# Designing a minibinder for a Leptospira PRC-barrel protein

A phenylalanine on a loop is the landmark of this site on a PRC-barrel domain-containing protein from Leptospira. The site also takes in strands with both hydrophobic and charged side chains, and a helix bearing a tryptophan.

Target sequence: MILFADKEKELKDSKSFWACLGRNVLSKSGENSGRLIDVRILSGNLSGILVLKGFRKIYFSKEYLKSDSKERILLKIDPPSNLLGKRVYDKNARLLGSVVSIQVAPGTSKLVRFWVRKFPFSPKIEFYPEDIETSIKNVLLKKDYAKRK

Starting minibinder, 75 residues: SEEEITQKLLDEYIAELKARFKANYEKFGREYKAAGETPEAQEEFYRKLNANNSKSDDELLKKYRKKLAEALAAQ

This is the structural model for those sequences.
């Protein structure tokens, strides 16, 4: 969403906004957190950014932004939205699907739960942060889940 | 691969989004000149611009989510 202001118009037309549109947004660990698709301006100052990851919109307010990096947009955190689109395997390396959605606690960056789907239109399987062994490249779960869809 | 397909579609989405935002700005920039200088006219112009940009993004997002689902299913 775009705020009402002459300064917003000038910023949106500026060479810096057009040059930044579509840039990768990197998390604290250097993981790709998505692509910049919009900025939010309040009283002539940046208040946050809108990022697209796996074609899902994610808003990061300015307090999550690390610096004025001219080359890259950096986050101070590793957001739980990094999970979106990752393949999910159980303890026995059985592919359970990919992360299709997450739930974050309101007003925080804390993951509450996430959902995994193997095929289009298949039922979503609900998992919790406690189920994760590692999530660096793929999500590896702590237990064997072979018993049920 | 799924990542390659997703990145290709993201590149296409970004390019189309840029083109639509530029076209909306150019269209409403001409309307801004025609609207006059009163605060009420300016406020209305920016409200229209923001609504059209939001609508364009919503339409594109739906389009590209569908394209992604179809491309992944064909794999």
């Amino acid at each position: 969403m775009i705020l009402f202001a002459d300064k917003e118009k000038e910023l949106k037309d500026s060479k810096s906004f057009w040059a930044c549109l579509g840039r990768n947004v990197l998390s604290k660990s250097g993981e790709n957190s998505g692509r910049l698709i919009d900025v939010r301006i309040l009283s002539g100052n940046l208040s946050g950014i809108l990022v697209l990851k796996g074609f899902r919109k994610i808003y990061f307010s300015k307090e999550y932004l690390k610096s004025d990096s001219k080359e890259r947009i950096l986050l101070k955190i590793d957001p739980p939205s990094n999970l979106l689109g990752k393949r999910v395997y159980d303890k026995n390396a059985r592919l359970l699907g990919s992360v299709v959605s997450i739930q974050v606690a309101p007003g925080t960056s804390k993951l509450v739960r996430f959902w995994v789907r193997k095929f289009p239109f298949s039922p979503k399987i609900e998992f919790y942060p406690e189920d994760i062994e590692t999530s660096i490249k793929n999500v590896l779960l702590k237990k064997d889940y072979a018993k049920r869809k | 691969s799924e990542e390659e397909i997703t990145q290709k579609l993201l590149d296409e989405y970004i390019a189309e989004l840029k083109a639509r935002f530029k076209a909306n700005y150019e269209k409403f920039g001409r309307e801004y000149k025609a609207a006059g200088e009163t605060p009420e006219a300016q406020e209305e112009f920016y409200r229209k611009l923001n609504a059209n940009n939001s609508k364009s993004d919503d339409e594109l997002l739906k389009k590209y989510r569908k394209k992604l689902a179809e491309a992944l299913a064909a794999q």

All structures and changes in binding here come from computation, not experiment. Each design mutates the reference, meaning the best binder so far, and is compared with it.

## F to M at position 21

What happens when methionine replaces this phenylalanine in the binder's first helix?

Result: Predicted affinity is about the same, and the reference stays. The pose shifts, but M21 rests against target W18 as F21 does. A flexible hydrophobic chain can apparently stand in for the ring.

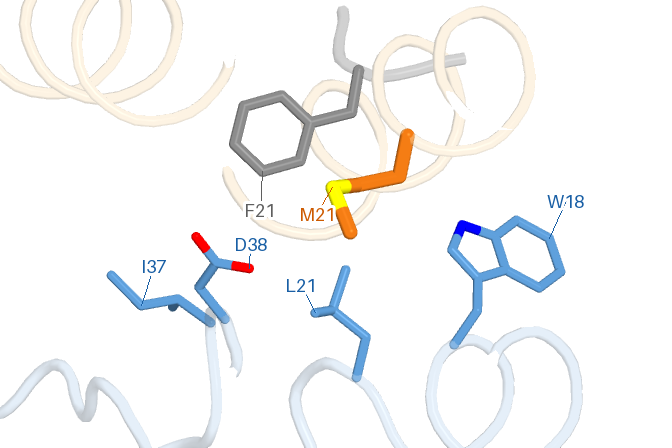
F to M at position 21, with the old side chain gray, the new one orange, and target W18, L21, I37 and D38 blue. Here and below, any dashes link polar atoms that lie close in one sampled model; the description keeps to bonds found in a majority of the models.

## I to Q at position 14

How does glutamine fare in place of this first-helix isoleucine?

Result: Predicted affinity decreases, so I14 stays. The isoleucine lies against target G22, whose lack of a side chain lets a hydrophobic group come close. A polar amide probably suits that spot less well, though the design has no reliable pose to confirm it.

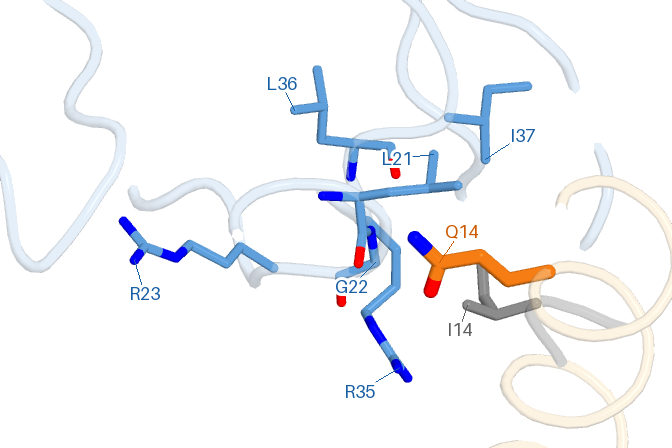
I to Q at position 14, overlaid on the earlier pose near target L21, G22, R35 and I37.

## D to L at position 58 and Y to S at position 64

What follows from making these second-helix mutations together?

Result: Predicted affinity decreases sharply, and neither is kept. In the reference, binder D58 forms a salt bridge with target K57, and binder Y64 leans on target F55. Leucine lacks the charge and serine lacks the ring, so either loss could matter. The new pose is uncertain, and the two effects cannot be separated.

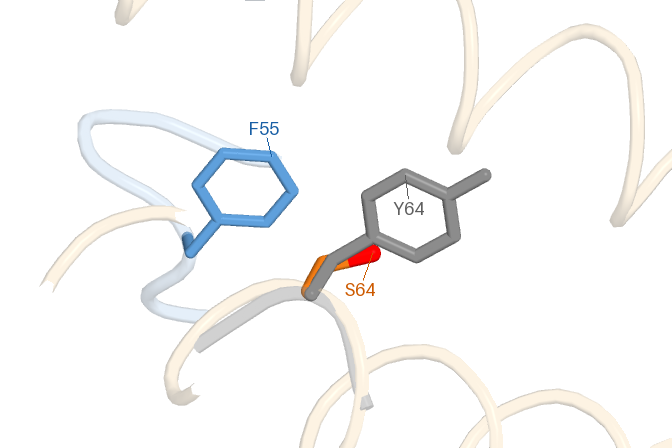
Y to S at position 64, overlaid on the earlier pose beside target F55.

## L to Q at position 10 and K to V at position 18

What if one first-helix position turns polar while another turns hydrophobic?

Result: Predicted affinity increases, and this design becomes the reference. Binder L10 touches target L52 and F55, whereas Q10 keeps only F55. Binder V18 meets target L21 as the lysine does, but without a charge beside that hydrophobic residue.

The pose also shifts: binder E3 gains a salt bridge to target R87, binder N53 gains a hydrogen bond to target D38, and binder L61 leaves target L52. The benefit could come from either mutation or both.

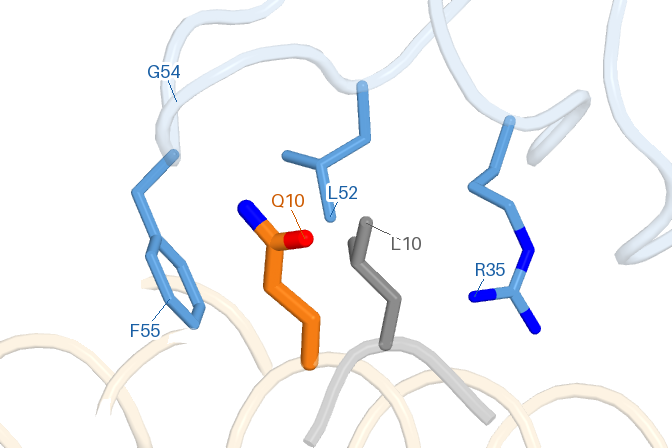
L to Q at position 10, with target R35, L52, G54 and F55.

## N to H at position 53 and Y to F at position 64

How does the design respond to this pair in the second helix?

Result: There is little change in predicted affinity, and the reference stands. Binder H53 still touches target D38, but its hydrogen bond moves from D38 to the backbone of target I37. Binder F64 keeps the contact with target F55, suggesting that the tyrosine hydroxyl is dispensable. Elsewhere, binder D57 gains a salt bridge to target K57 while binder N50 loses its hydrogen bond to target I41, so gains and losses may cancel.

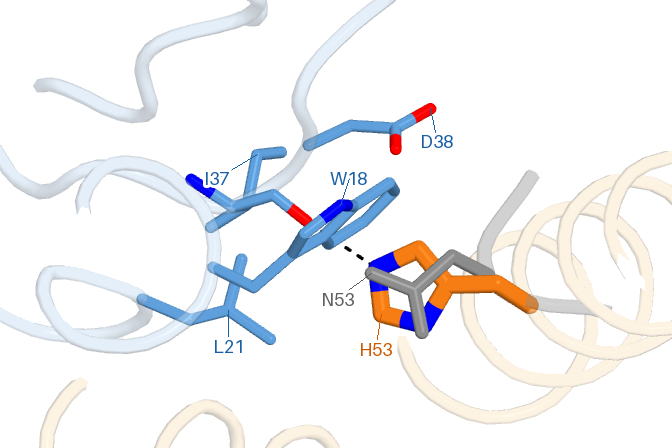
N to H at position 53, with target W18, L21, I37 and D38.

## I to Y at position 14

What does an aromatic side chain do at this first-helix position?

Result: A large decrease in predicted affinity leaves the reference as it is. Binder I14 now nestles against target G22 and R35, while the tyrosine design cannot be placed with confidence. Taken with glutamine, this suggests a need for a compact, nonpolar side chain.

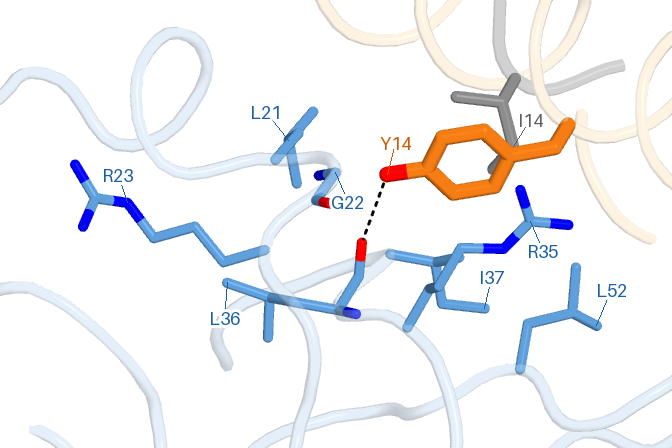
I to Y at position 14, with target L21, G22, R35, I37 and L52.

## F to I at position 21

How does isoleucine compare with the binder's phenylalanine?

Result: Predicted affinity decreases greatly, and F21 is retained. Its ring lies against target W18 and L21, and no dependable pose emerges with isoleucine. Since methionine is tolerated in the starting design, hydrophobicity alone seems insufficient: a shorter side chain, branched near the backbone, may lack the reach.

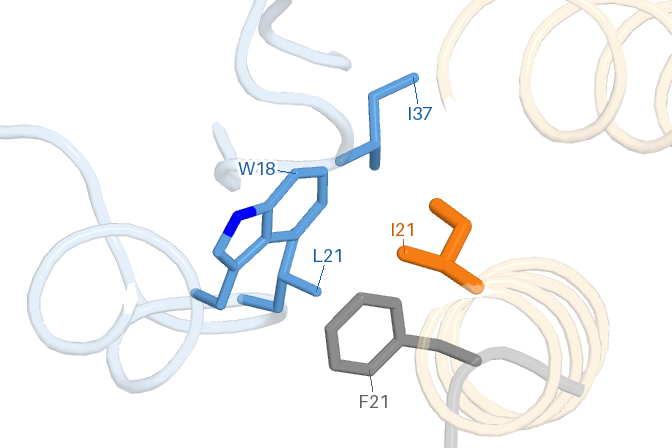
F to I at position 21, with target W18, L21 and I37.

## S to K at position 54

What is the effect of lysine in place of this second-helix serine?

Result: The mutation decreases predicted affinity and is dropped. Binder S54 only grazes target D38 and R40, and K54 makes no consistent contact with the target. Lysine could in principle pair with D38, but its length or the positive charge of R40 may interfere.

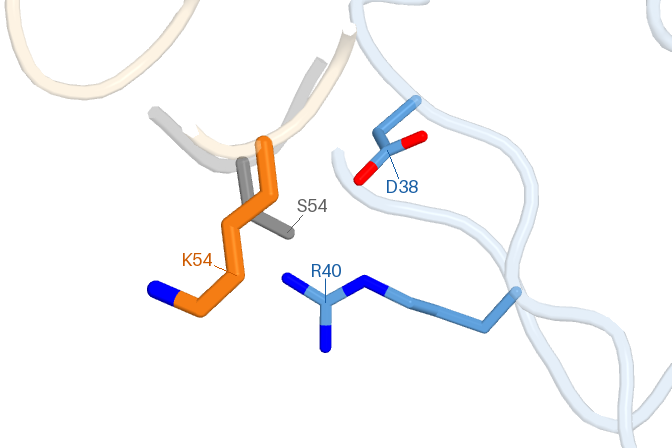
S to K at position 54, with target D38 and R40.

## F to E at position 21

What happens with an acidic side chain at this binder position?

Result: Predicted affinity decreases steeply, so F21 stays. The glutamate design yields no trustworthy pose. A carboxylate is costly to take out of water, and it is probably a poor substitute for a ring resting on hydrophobic target W18 and L21.

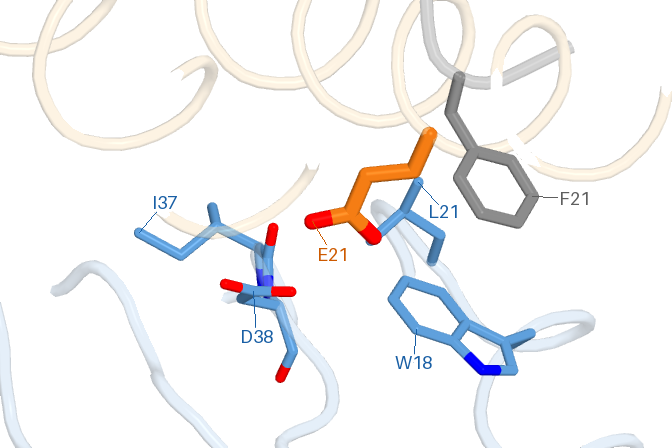
F to E at position 21, overlaid on the earlier pose near target W18, L21, I37 and D38.

## Q to F at position 10

How does phenylalanine fare in place of this first-helix glutamine?

Result: The decrease in predicted affinity is large, and Q10 remains. The glutamine touches target F55, so ring stacking might seem plausible, yet the new design has no well-defined pose. A bulky, rigid ring may not fit beside the target loop.

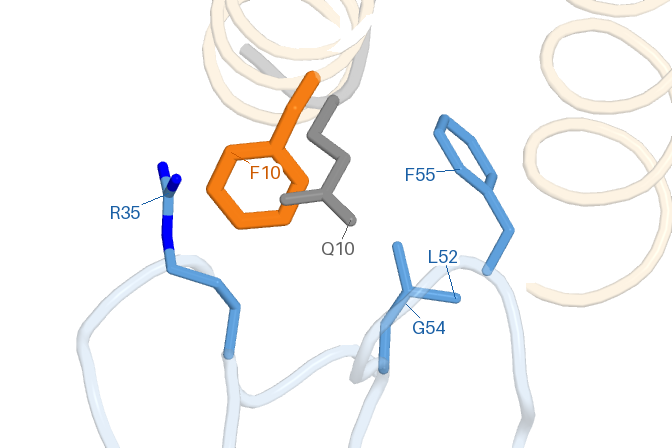
Q to F at position 10, overlaid on the earlier pose near target R35, L52, G54 and F55.

## N to W at position 50

What follows when tryptophan replaces this second-helix asparagine?

Result: Predicted affinity decreases, and the reference holds. Binder N50 touches target I41 and hydrogen bonds to its backbone, whereas W50 lies against target K15 and S16. Binder N53 also loses its hydrogen bond to target D38. New salt bridges, from binder E2 to target R87 and from binder D57 to target K57, apparently do not compensate.

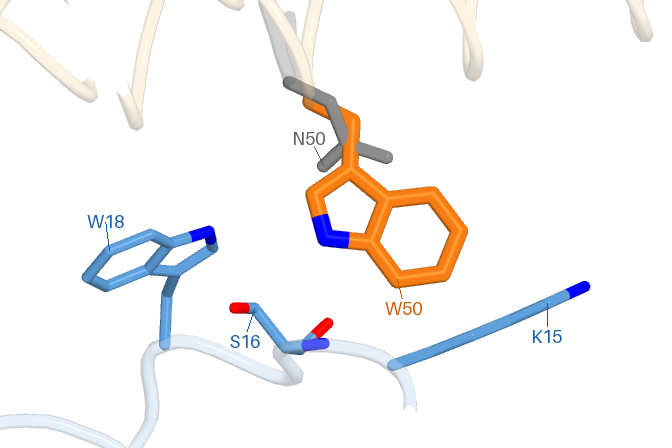
N to W at position 50, with the old binder overlaid on the new pose near target K15, S16 and W18.

## S to Y at position 54

What does tyrosine do in place of the binder's serine?

Result: It decreases predicted affinity sharply and is not kept. Serine just brushes target D38 and R40, and the tyrosine design has no reliable placement. Lysine and tyrosine differ in chemistry but are both much larger than serine, so limited room is a likely explanation.

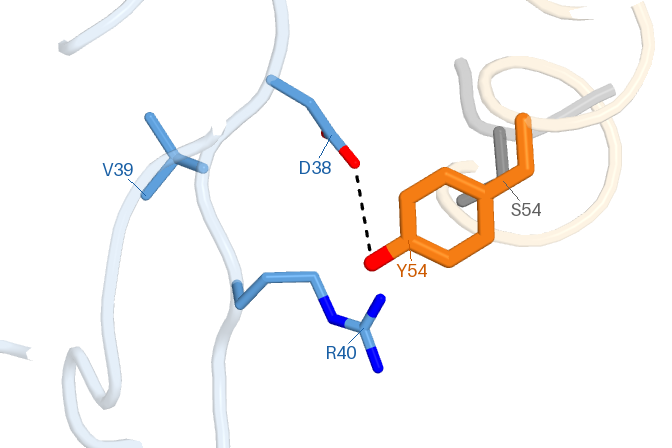
S to Y at position 54, with target D38, V39 and R40.

## Q to V at position 10

How does valine compare with glutamine at this binder position?

Result: Predicted affinity decreases, leaving Q10 in place. Both side chains touch target F55, so the local contacts do not explain the difference. Farther away, binder N53 loses its hydrogen bond to target D38, which may outweigh gains such as a salt bridge from binder E37 to target K7.

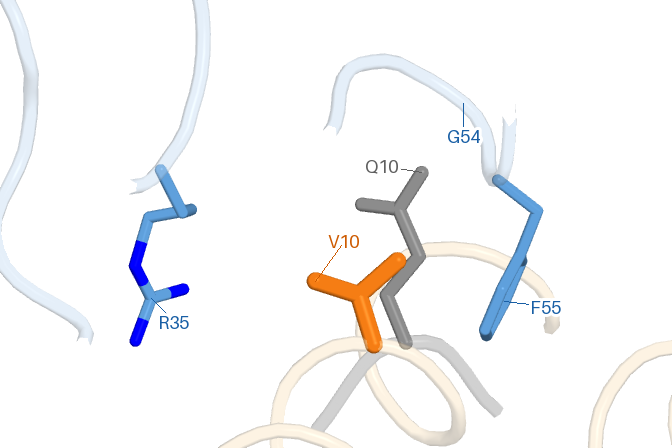
Q to V at position 10, with target R35, G54 and F55.

## N to Q at position 50

What if this second-helix amide side chain grows by one carbon?

Result: An increase in predicted affinity makes this design the reference. Binder Q50 rests on target W18, giving up the asparagine's contacts with target I41, and binder Y46 also leaves I41. Hydrogen bonds appear from binder N53 to the target I37 backbone and from binder S54 to target D38, along with a salt bridge from binder E43 to target K7. The longer amide may let the second helix settle more favorably.

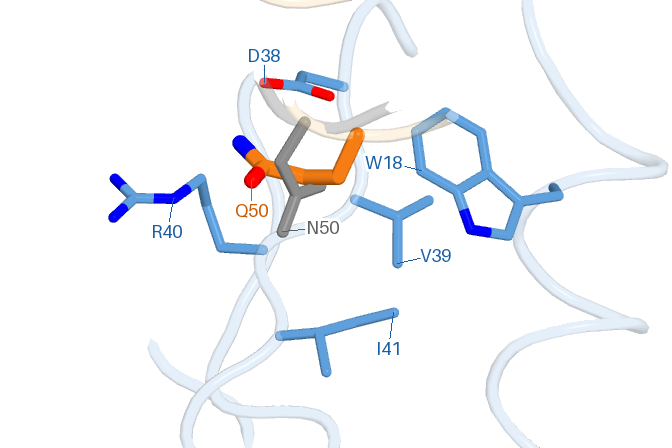
N to Q at position 50, with target W18, D38, R40 and I41.

## D to V at position 57

What is the effect of valine in place of this second-helix aspartate?

Result: Predicted affinity increases, and V57 joins the reference. Binder D57 touches target I37 but holds its negative charge close to target D38. Valine is neutral and sits directly against D38. Relief of charge repulsion is the likely reason for the gain.

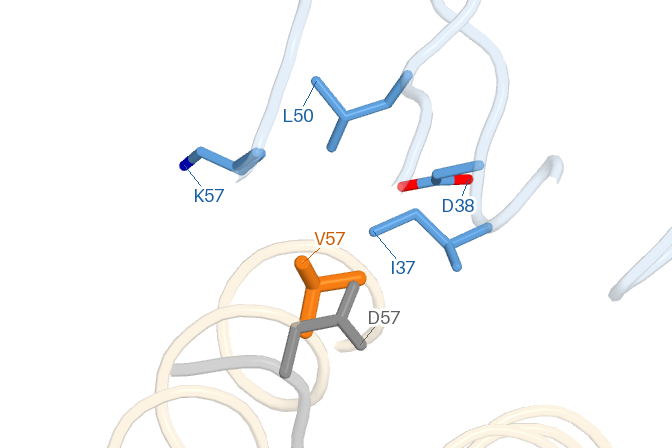
D to V at position 57, with target I37, D38, L50 and K57.

## S to G at position 54

What happens when this binder position has no side chain?

Result: Predicted affinity holds roughly steady, and the reference keeps S54. Glycine, like serine, makes only glancing contact with target D38 and R40. Small size appears to matter more here than the hydroxyl does.

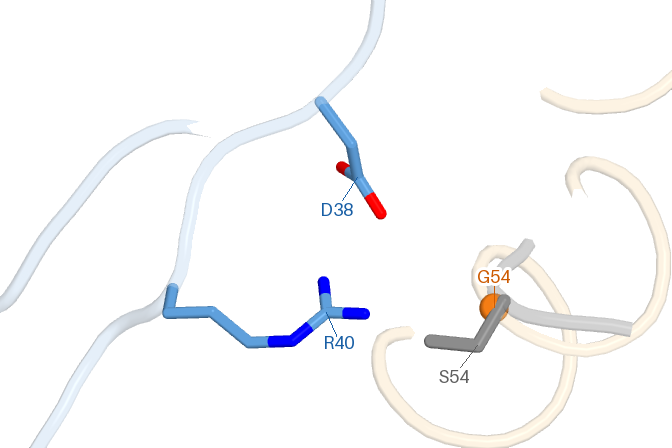
S to G at position 54, with target D38 and R40.

## Q to V at position 10, alongside Q50 and V57

How does valine fare here now that the binder carries Q50 and V57?

Result: This time predicted affinity is essentially unchanged, and Q10 stays. In this reference, glutamine touches target L52 and F55 and hydrogen bonds to the backbone of target G54. Valine keeps only F55, and the contacts do not show why that costs so little. The effect of a mutation evidently can depend on the rest of the binder.

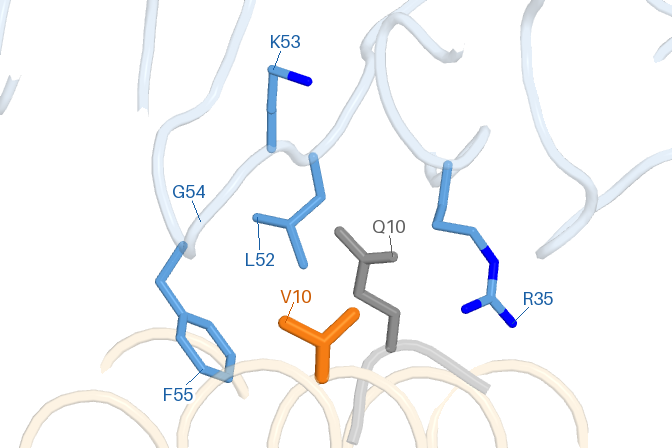
Q to V at position 10, with target R35, L52, K53, G54 and F55.

## What this target wants from a binder

The best design combines L to Q at position 10, K to V at position 18, N to Q at position 50 and D to V at position 57. Its predicted affinity is far higher than that of the starting design, and its interface is modelled with confidence.

Final sequence: SEEEITQKLQDEYIAELVARFKANYEKFGREYKAAGETPEAQEEFYRKLQANNSKSVDELLKKYRKKLAEALAAQ

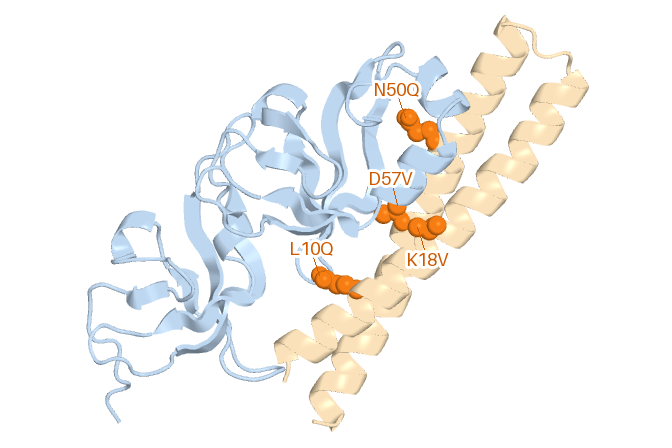
The final complex, with the target pale blue, the binder pale orange and side chains that differ from the start as orange spheres.

The predictions favor a largely hydrophobic collar around target F55, formed by binder L9, Q10, Y13, L61, Y64 and L68. Binder Q10 and R65 also hydrogen bond to that loop's backbone. Salt bridges flank it, from binder D11 to target R35 and from binder D58 to target K57.

Along the first helix, the models favor nonpolar side chains of the appropriate shape: compact I14 over target G22, L17 on target I37 and V18 on target L21. Position 21 seems to need hydrophobic reach, supplied by phenylalanine or methionine. In the final model, F21 meets target F17, L21 and D38, while binder K22 and Y25 cover target W18.

On the second helix, the predictions favor a neutral residue at position 57 beside target D38, a very small one at position 54 and glutamine at position 50. Q50 is not among the final model's main contacts, so its benefit may be indirect.

The predictions argue against glutamine or tyrosine at binder position 14, isoleucine or glutamate at 21, phenylalanine at 10, tryptophan at 50, large side chains at 54, and losing D58 and Y64 together.